An aspartate gives this site its most distinctive feature: a fixed negative charge among neighbors that are mostly small or nonpolar. The target is ribonuclease VapC from Pseudomonadota; VapC proteins are typically the toxin halves of bacterial toxin–antitoxin pairs. The binder is a 63-residue miniprotein, and its second and third helices, with the loops beside them, cover the site. Every structure and every outcome below is computed; nobody has checked any of them at the bench.

Target sequence: MLAIDTNVIVRYLTADHPVQAPQARALIDGHEVFVGTTVLLETEWVLRSAYGYSPVQVGEALRGFAGLPRVTLEDPALAATALDWMGQGMDFADALHLAKAEGCTAFVTFDRPLARAAKRLAQVTIRQP
Starting binder sequence: NKKREAIIELAKKLAGAGLISKSGADFFIQLADESFEKALEVQEEYLKKYGTPEQYEIFKKLR

Here is the predicted structure of the unmutated complex.
Amino acid sequence: MLAIDTNVIVRYLTADHPVQAPQARALIDGHEVFVGTTVLLETEWVLRSAYGYSPVQVGEALRGFAGLPRVTLEDPALAATALDWMGQGMDFADALHLAKAEGCTAFVTFDRPLARAAKRLAQVTIRQP
Amino acid sequence: NKKREAIIELAKKLAGAGLISKSGADFFIQLADESFEKALEVQEEYLKKYGTPEQYEIFKKLR
């Protein structure tokens, strides 16, 4: 199983490089590949910030990527929850942080909009300082 | 309910046919129902463009 970095995924999804995009496709289609959660997080940021993807476009791209036959995510259930919460307006990094907090006594934040969204969406207790 | 059970069954069938990975099945089962339906549309477009005709026909039959 090959671990792949953010740029391999970005070339695959955007097809924006005439040499590297076909190479990324051949790699991901031809091998068992592993994607860590930190790489997935960086991929969302790159698509949004460098390629102007909307949250809907990022969600579609990453859900499609997660479904590829030979792609293994480090934590597929975490990724699914975070993408659903991003689709409801939560920042993807915040969504991952909050989803990983399941099983903790509480999720503590200074961010009032995040606390309100988390109270609607998460099961973990939300606490403000 | 019946819709949630059908989604789980479909994700398992897709993985059994080799159209998604085990990781992909776990991912799809966790998605909200509306997100799963959108993910299926993306998977269909991927298989239409890059899959074999056999893979695409199996996907259409299972869906």

The aspartate is Asp84. In the starting design, the binder's Ala32 meets it through a backbone hydrogen bond and Ser35 adds another hydrogen bond. Elsewhere, the binder's Phe27 lies among the target's Arg63, Ala66, Pro76, Ala79, Ala80 and Leu83. The starting design is the first baseline, and each variant is compared with the baseline of its moment.

### Gln30 and Tyr46

Q: What happens with Q30L + Y46W? In helix 2, the binder's Gln30 rests on the target's Ala77 and Ala80 and hydrogen-bonds to Thr81. In helix 3, Tyr46 hydrogen-bonds to the target's Asp29 and lies against Leu68.

A: The pair is strongly disfavored by the calculation, so the baseline stays. The model finds no dependable placement for this variant, and its new contacts can't be read. One likely factor is that leucine cannot replace glutamine's hydrogen bond to Thr81, though the two substitutions are not separated.

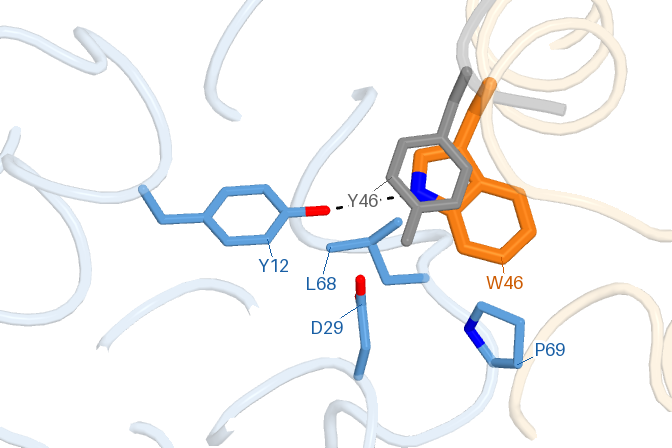
Close-up of Y46W, with the old side chain in gray, the new one in orange and the target's Tyr12, Asp29, Leu68 and Pro69 in blue. Here and below, any dashes link polar atoms that lie close in one sampled model; the text follows the consensus of the predictions, so the two can differ.

### Asp26 and Phe28

Q: How does D26L + F28Y fare? Both residues are in helix 2: the binder's Asp26 sits against the target's Pro76, and Phe28 against Gly67.

A: The predicted effect is positive, and both substitutions enter the baseline. Leu26 still meets Pro76 and Tyr28 still meets Gly67. Leucine probably suits a nonpolar proline better than a charged aspartate does, but the pair was tried only together, so neither change can claim the gain.

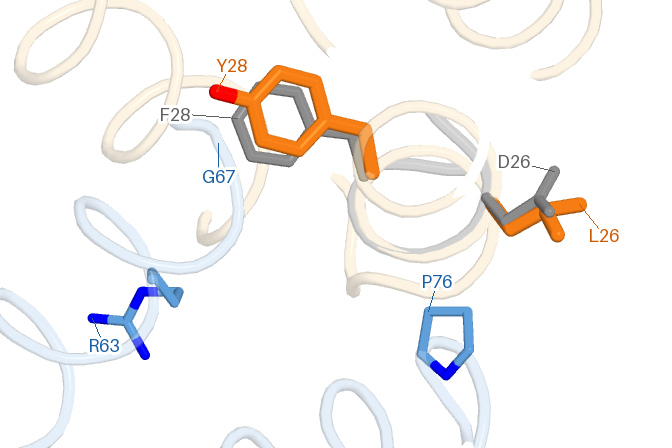
Close-up of F28Y and D26L beside the target's Arg63, Gly67 and Pro76.

### Phe27 alone

Q: Can the central aromatic carry a hydroxyl? F27Y changes the binder residue that touches the target's Arg63, Ala66, Pro76, Ala79, Ala80 and Leu83.

A: This variant is predicted to bind much more weakly, and the baseline is unchanged. Tyr27 keeps Ala66, Pro76, Ala80 and Leu83 but loses Arg63 and Ala79, while the binder's Leu31 also loses Arg63. The likely reason is that the added polar group fits poorly among mostly nonpolar neighbors.

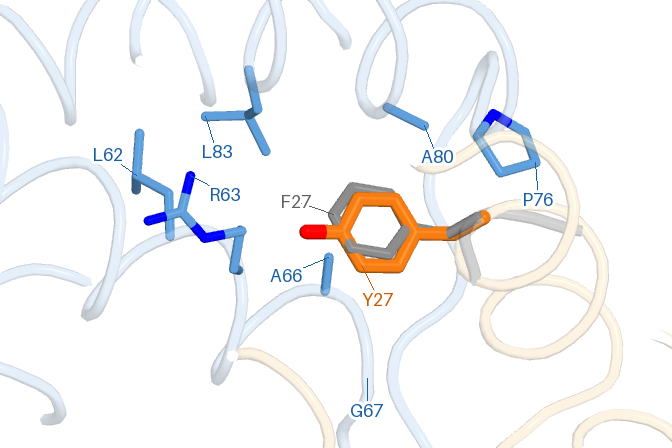
Close-up of F27Y with the target's Leu62, Arg63, Ala66, Gly67, Pro76, Ala80 and Leu83.

### Phe27 with Ala39

Q: Does the same change behave differently with a partner? F27Y + A39S adds a substitution in helix 3, where the binder's Ala39 has no steady contact with the target. Phe27 has the contacts just described.

A: The pair ranks lower than the baseline, which stays, though the drop is less severe than for F27Y alone. Tyr27 now keeps Arg63, Ala66, Ala79, Ala80 and Leu83 but gives up Pro76, and Ser39 only grazes Arg63. Tyr28 loses Gly67 and Leu31 loses Arg63. The extra hydroxyl at position 27 again looks like a poor match, while the contacts don't settle why the penalty is smaller.

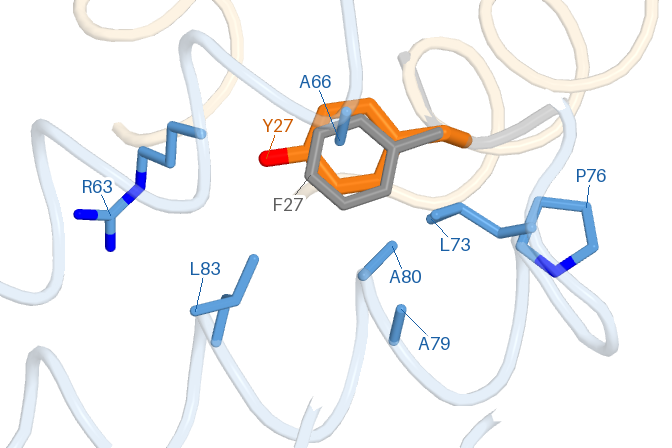
Close-up of F27Y with the target's Arg63, Ala66, Leu73, Pro76, Ala79, Ala80 and Leu83.

### Ser21 alone

Q: What does one small hydroxyl contribute? S21A acts in the loop before helix 2, where the binder's Ser21 pairs backbone to backbone with the target's Pro69 and its side chain hydrogen-bonds to the backbone of Val71.

A: Binding is predicted to diminish sharply, and the baseline holds. Ala21 keeps the backbone pairing with Pro69 but loses the bond to Val71. Alanine has no polar side-chain group to make that bond, which probably explains much of the loss.

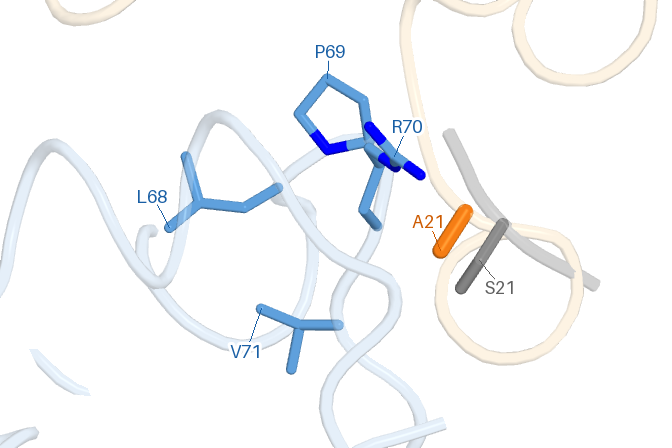
Close-up of S21A with the target's Leu68, Pro69, Arg70 and Val71.

### Ile20 and Ser21

Q: How does the loop take I20E + S21N? The binder's Ile20 lies against the target's Gly67, and Ser21 makes its two bonds to Pro69 and Val71.

A: The calculation disfavors this variant by a wide margin, leaving the baseline alone. Its placement is too uncertain for contacts to be read. Putting a charge where a nonpolar side chain sat may be part of the trouble, but the larger asparagine could matter as well.

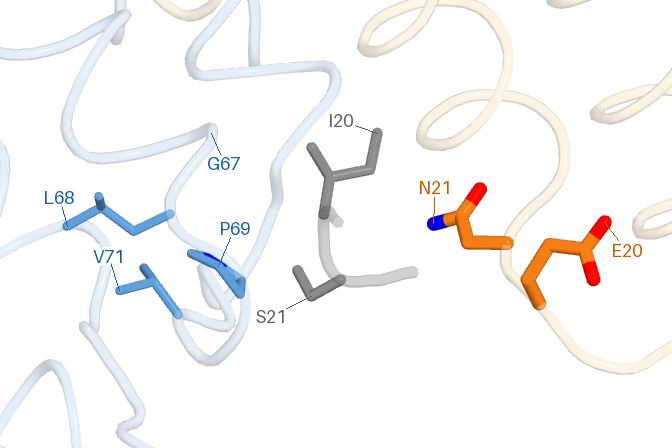
Close-up of S21N and I20E, laid onto the earlier design's pose, with the target's Gly67, Leu68, Pro69 and Val71.

### Ile20 and Ser23

Q: What of I20V + S23G? The binder's Ile20 touches the target's Gly67. Ser23, in helix 2, sits against Thr72 and hydrogen-bonds to the backbone of Leu73.

A: The predicted effect is strongly negative, and the baseline doesn't move. Val20 still rests on Gly67, whereas Gly23 loses both earlier contacts and just brushes Pro76. Glycine has no side chain to supply the missing hydrogen bond, so position 23 is the likelier source of the loss, though the pair doesn't prove it.

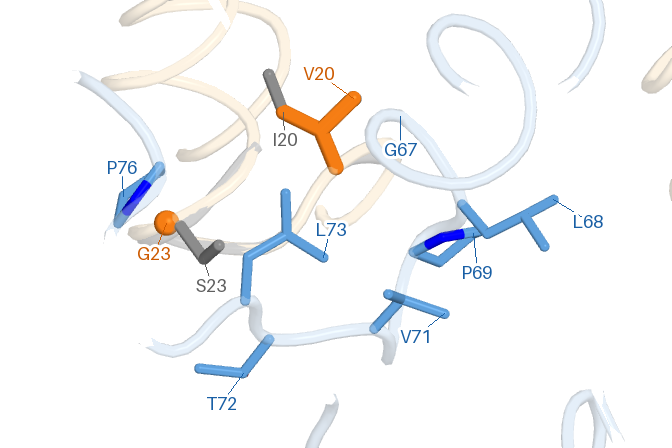
Close-up of I20V and S23G with the target's Gly67, Leu68, Pro69, Val71, Thr72, Leu73 and Pro76.

### Gln30 and Val42

Q: Could Q30E + V42Y help? The binder's Gln30 rests on the target's Ala77 and Ala80 and bonds to Thr81; Val42, in helix 3, has only a marginal contact with Gly64.

A: This variant ranks lower, and neither substitution is kept. Glu30 stays on both alanines but loses Thr81. Tyr42 gains firmer contact with Gly64 and Ser35 reaches Arg63, while Gln43 loses its bond to the backbone of Gly67. The lost hydrogen bonds may outweigh the added contact, although the pair leaves the blame shared.

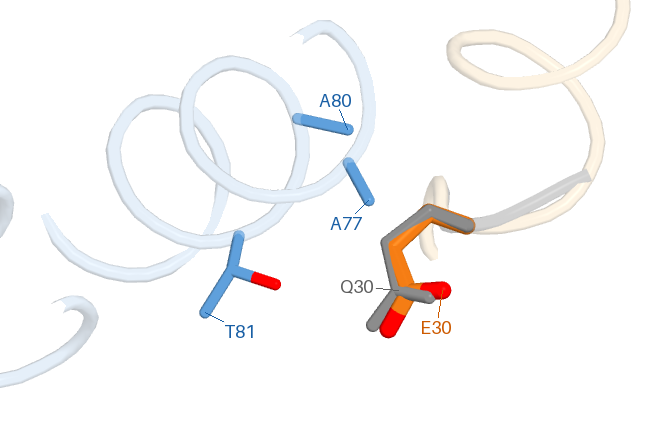
Close-up of Q30E with the target's Ala77, Ala80 and Thr81.

### Phe27 and Leu31

Q: Is there room for a larger aromatic? F27W + L31N changes the binder's Phe27, with its six target neighbors, and the loop residue Leu31, which touches the target's Arg63 and Ala80.

A: The variant is predicted to bind far more weakly, so the baseline remains. No trustworthy arrangement emerges, and there are no contacts to compare. Tryptophan may be too bulky here, and asparagine gives up nonpolar surface; the data cannot divide the effect between them.

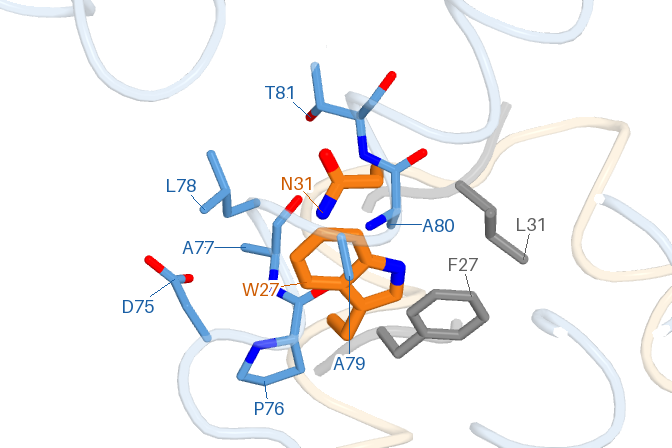
Close-up of F27W and L31N, laid onto the earlier design's pose, with the target's Asp75, Pro76, Ala77, Leu78, Ala79, Ala80 and Thr81.

### Ser21 and Tyr28

Q: What if two side chains are trimmed together? S21A + Y28A removes the binder's serine hydroxyl, which bonds to the backbone of the target's Val71, and the tyrosine ring that lies against Gly67.

A: Strongly disfavored by the calculation, the pair leaves the baseline as it was. The model gives no reliable pose to inspect. S21A was already costly alone, so the loss of its polar group probably contributes; what Y28A adds remains unknown.

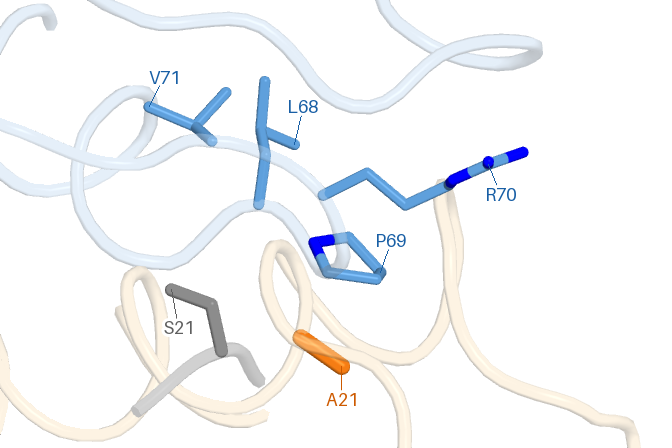
Close-up of S21A, laid onto the earlier design's pose, with the target's Leu68, Pro69, Arg70 and Val71.

### Ser21 and a large ring

Q: Would an aromatic suit this loop? S21F replaces the same binder serine, with its backbone pairing to the target's Pro69 and its side-chain bond to the backbone of Val71.

A: It ranks much lower, and the baseline keeps Ser21. The predicted placement is unreliable, so no new contacts can be named. Phenylalanine is far larger than serine and can't offer a hydroxyl, which probably makes it a poor substitute.

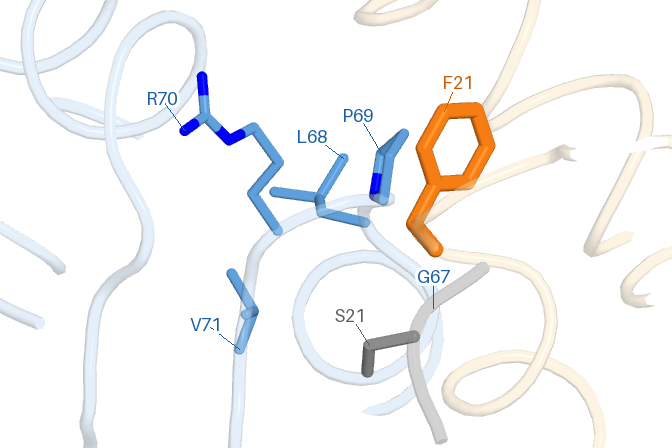
Close-up of S21F, laid onto the earlier design's pose, with the target's Gly67, Leu68, Pro69, Arg70 and Val71.

### Gln43

Q: What does a positive charge do in helix 3? Q43K replaces a binder glutamine whose side chain hydrogen-bonds to the backbone of the target's Gly67.

A: The substitution is predicted to boost binding, and Lys43 joins the baseline. It makes the same bond to the backbone of Gly67. The listed contacts therefore don't explain the gain.

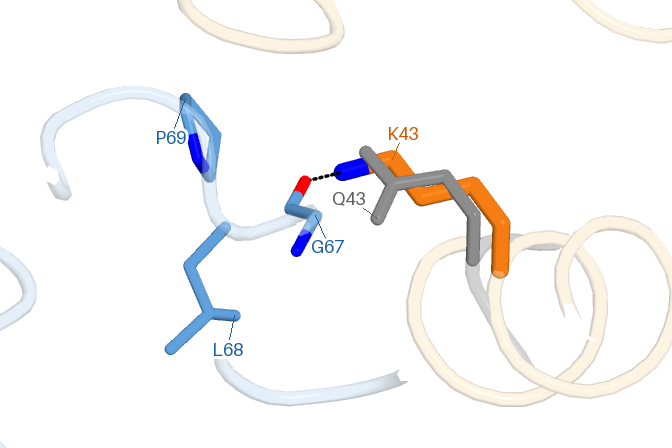
Close-up of Q43K with the target's Gly67, Leu68 and Pro69.

### Gly18 and Leu19

Q: How much freedom does the start of the loop have? G18V + L19I changes two binder residues at the margin: Gly18 lightly meets the target's Pro69, and Leu19 lightly meets Gly67 and Pro69.

A: The predicted effect is negative and large, and the baseline stands. The model doesn't settle on a believable pose. Such slight contacts don't account for so big a drop; valine's extra bulk in place of glycine is one possible cause.

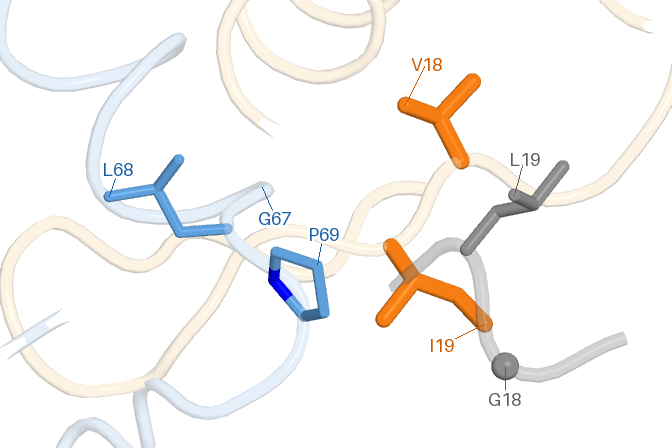
Close-up of L19I and G18V, laid onto the earlier design's pose, with the target's Gly67, Leu68 and Pro69.

### Lys43 and Tyr50

Q: What follows from K43A + Y50K? The binder's Lys43 bonds to the backbone of the target's Gly67. Tyr50, also in helix 3, rests on Arg25 and hydrogen-bonds to it.

A: Binding is predicted to weaken greatly, and both substitutions are dropped. Ala43 has no steady contact. Lys50 forms a salt bridge with Asp29 but puts a like charge near Arg25. Val42 gains Gly64 and Tyr46 gains Pro69, while Ile20 loses Gly67. Repulsion between the positive charges probably hurts, alongside the lost bond at position 43.

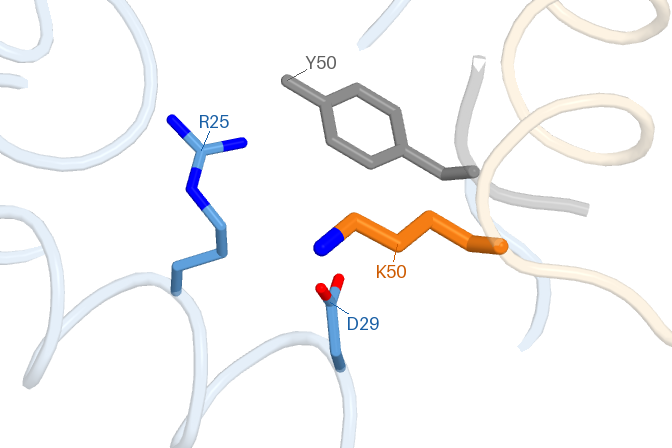
Close-up of Y50K with the target's Arg25 and Asp29.

### Lys43 and Tyr50, other side chains

Q: Do a negative charge and a nonpolar chain serve instead? K43E + Y50L alters the same two binder residues, with the same bonds to the target's Gly67 and Arg25 at stake.

A: The variant ranks far lower, and the baseline is retained. Glu43 merely skims Gly67, and Leu50 loses Arg25 for a faint touch on Asp29. Tyr46 gains Pro69. Leucine cannot hydrogen-bond to Arg25, a probable part of the loss, but the shares of the two positions stay unresolved.

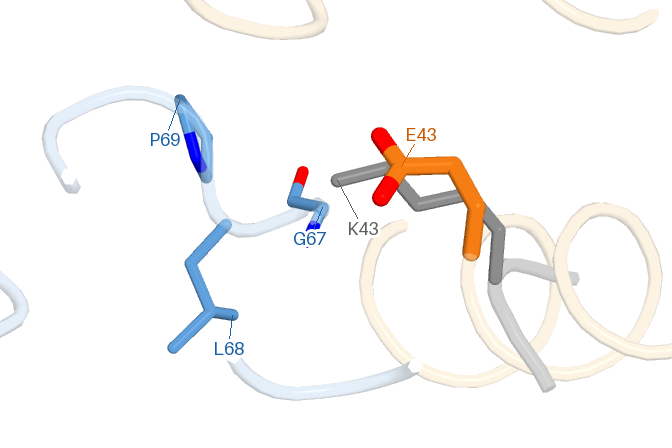
Close-up of K43E with the target's Gly67, Leu68 and Pro69.

### Gln30 alone

Q: Would a ring do better on the alanines? Q30F replaces the binder glutamine that rests on the target's Ala77 and Ala80 and bonds to Thr81.

A: The calculation disfavors it, and Gln30 stays in the baseline. Phe30 keeps Ala77 but loses Ala80 and Thr81. With no polar side-chain group, it can't replace the hydrogen bond, which is the likely reason.

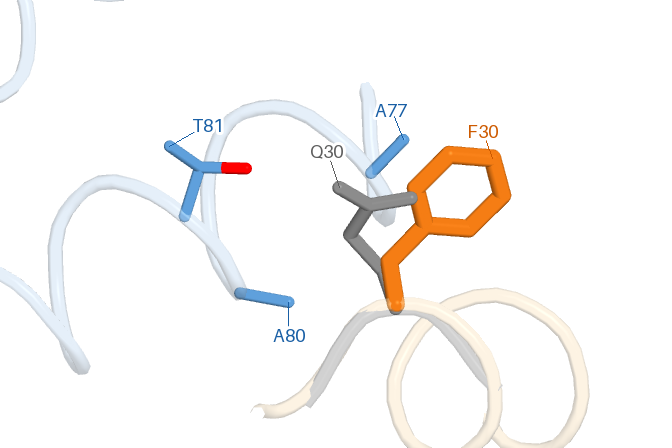
Close-up of Q30F with the target's Ala77, Ala80 and Thr81.

### Ala32 and Tyr46

Q: What do two asparagines bring? A32N + Y46N changes the binder's loop residue Ala32, whose backbone hydrogen-bonds to the target's Asp84, and Tyr46 in helix 3, which lies against Leu68.

A: This variant is predicted to bind more tightly, and both substitutions become part of the baseline. Asn32 keeps the backbone bond and adds side-chain contact and a hydrogen bond to Asp84. Asn46 hardly meets Gly64, and Ala39 now touches Arg63. The new polar contact with Asp84 is a plausible source of the gain, but the pair was not split.

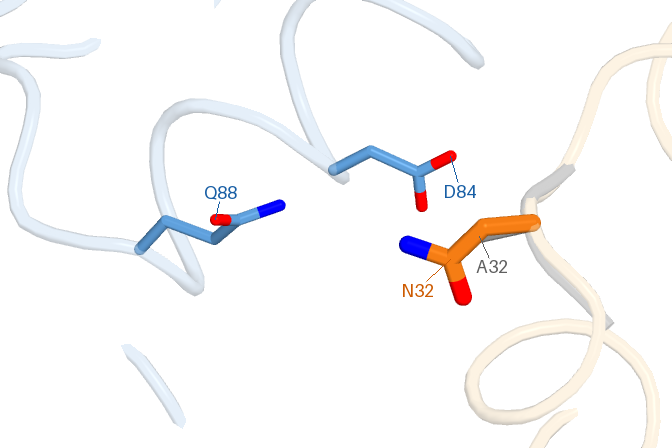
Close-up of A32N with the target's Asp84 and Gln88.

### The final design

The last baseline is the best design overall, and it ranks far higher than the start. It carries D26L, F28Y, A32N, Q43K and Y46N.

Final binder sequence: NKKREAIIELAKKLAGAGLISKSGALFYIQLNDESFEKALEVKEENLKKYGTPEQYEIFKKLR

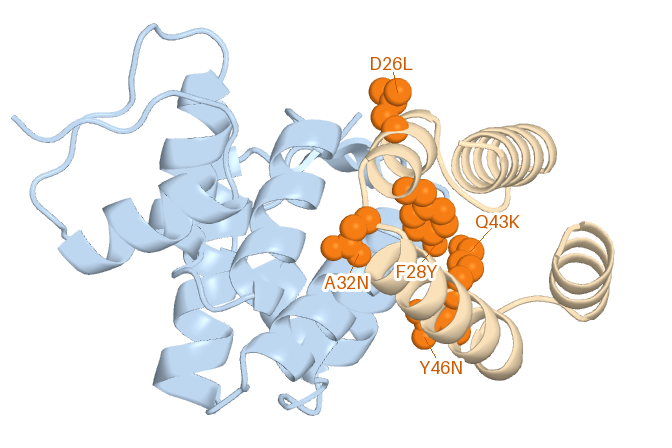
The whole final complex, with the target in pale blue, the binder in pale orange and the side chains that differ from the start as orange spheres.

### What this target wants from a binder

The predictions favor a nonpolar aromatic at position 27, set among the target's Arg63, Ala66, Pro76, Ala79, Ala80 and Leu83. Phenylalanine outranks tyrosine there, and tryptophan also fails, though only alongside L31N. Leucine at 26, against Pro76, and tyrosine at 28, against Gly67, arrived together, so their separate worth is open.

Position 21 wants a small side chain that can hydrogen-bond to the backbone of Val71: alanine and phenylalanine each cost a great deal alone. Serine at 23 is probably useful for its contacts with Thr72 and Leu73, though its only test included I20V. At position 30, glutamine combines contact with the alanines and a bond to Thr81; phenylalanine is worse alone, and leucine and glutamate were worse in pairs.

Near Asp84, the predictions favor hydrogen-bonding side chains, with Asn32 beside Ser35, although Asn32 came in with Y46N. Lysine at 43 outranks glutamine for reasons the contacts don't show. Tyrosine at 50 suits Arg25, and lysine there risks like-charge repulsion, though each replacement at 50 came with one at 43.

What to avoid, then, is polarity added at position 27, bulk or a missing hydroxyl at 21, and the loss of the hydrogen bond to Thr81. Changes at 18 and 19 also call for caution, since that pair fared badly despite touching the target only lightly.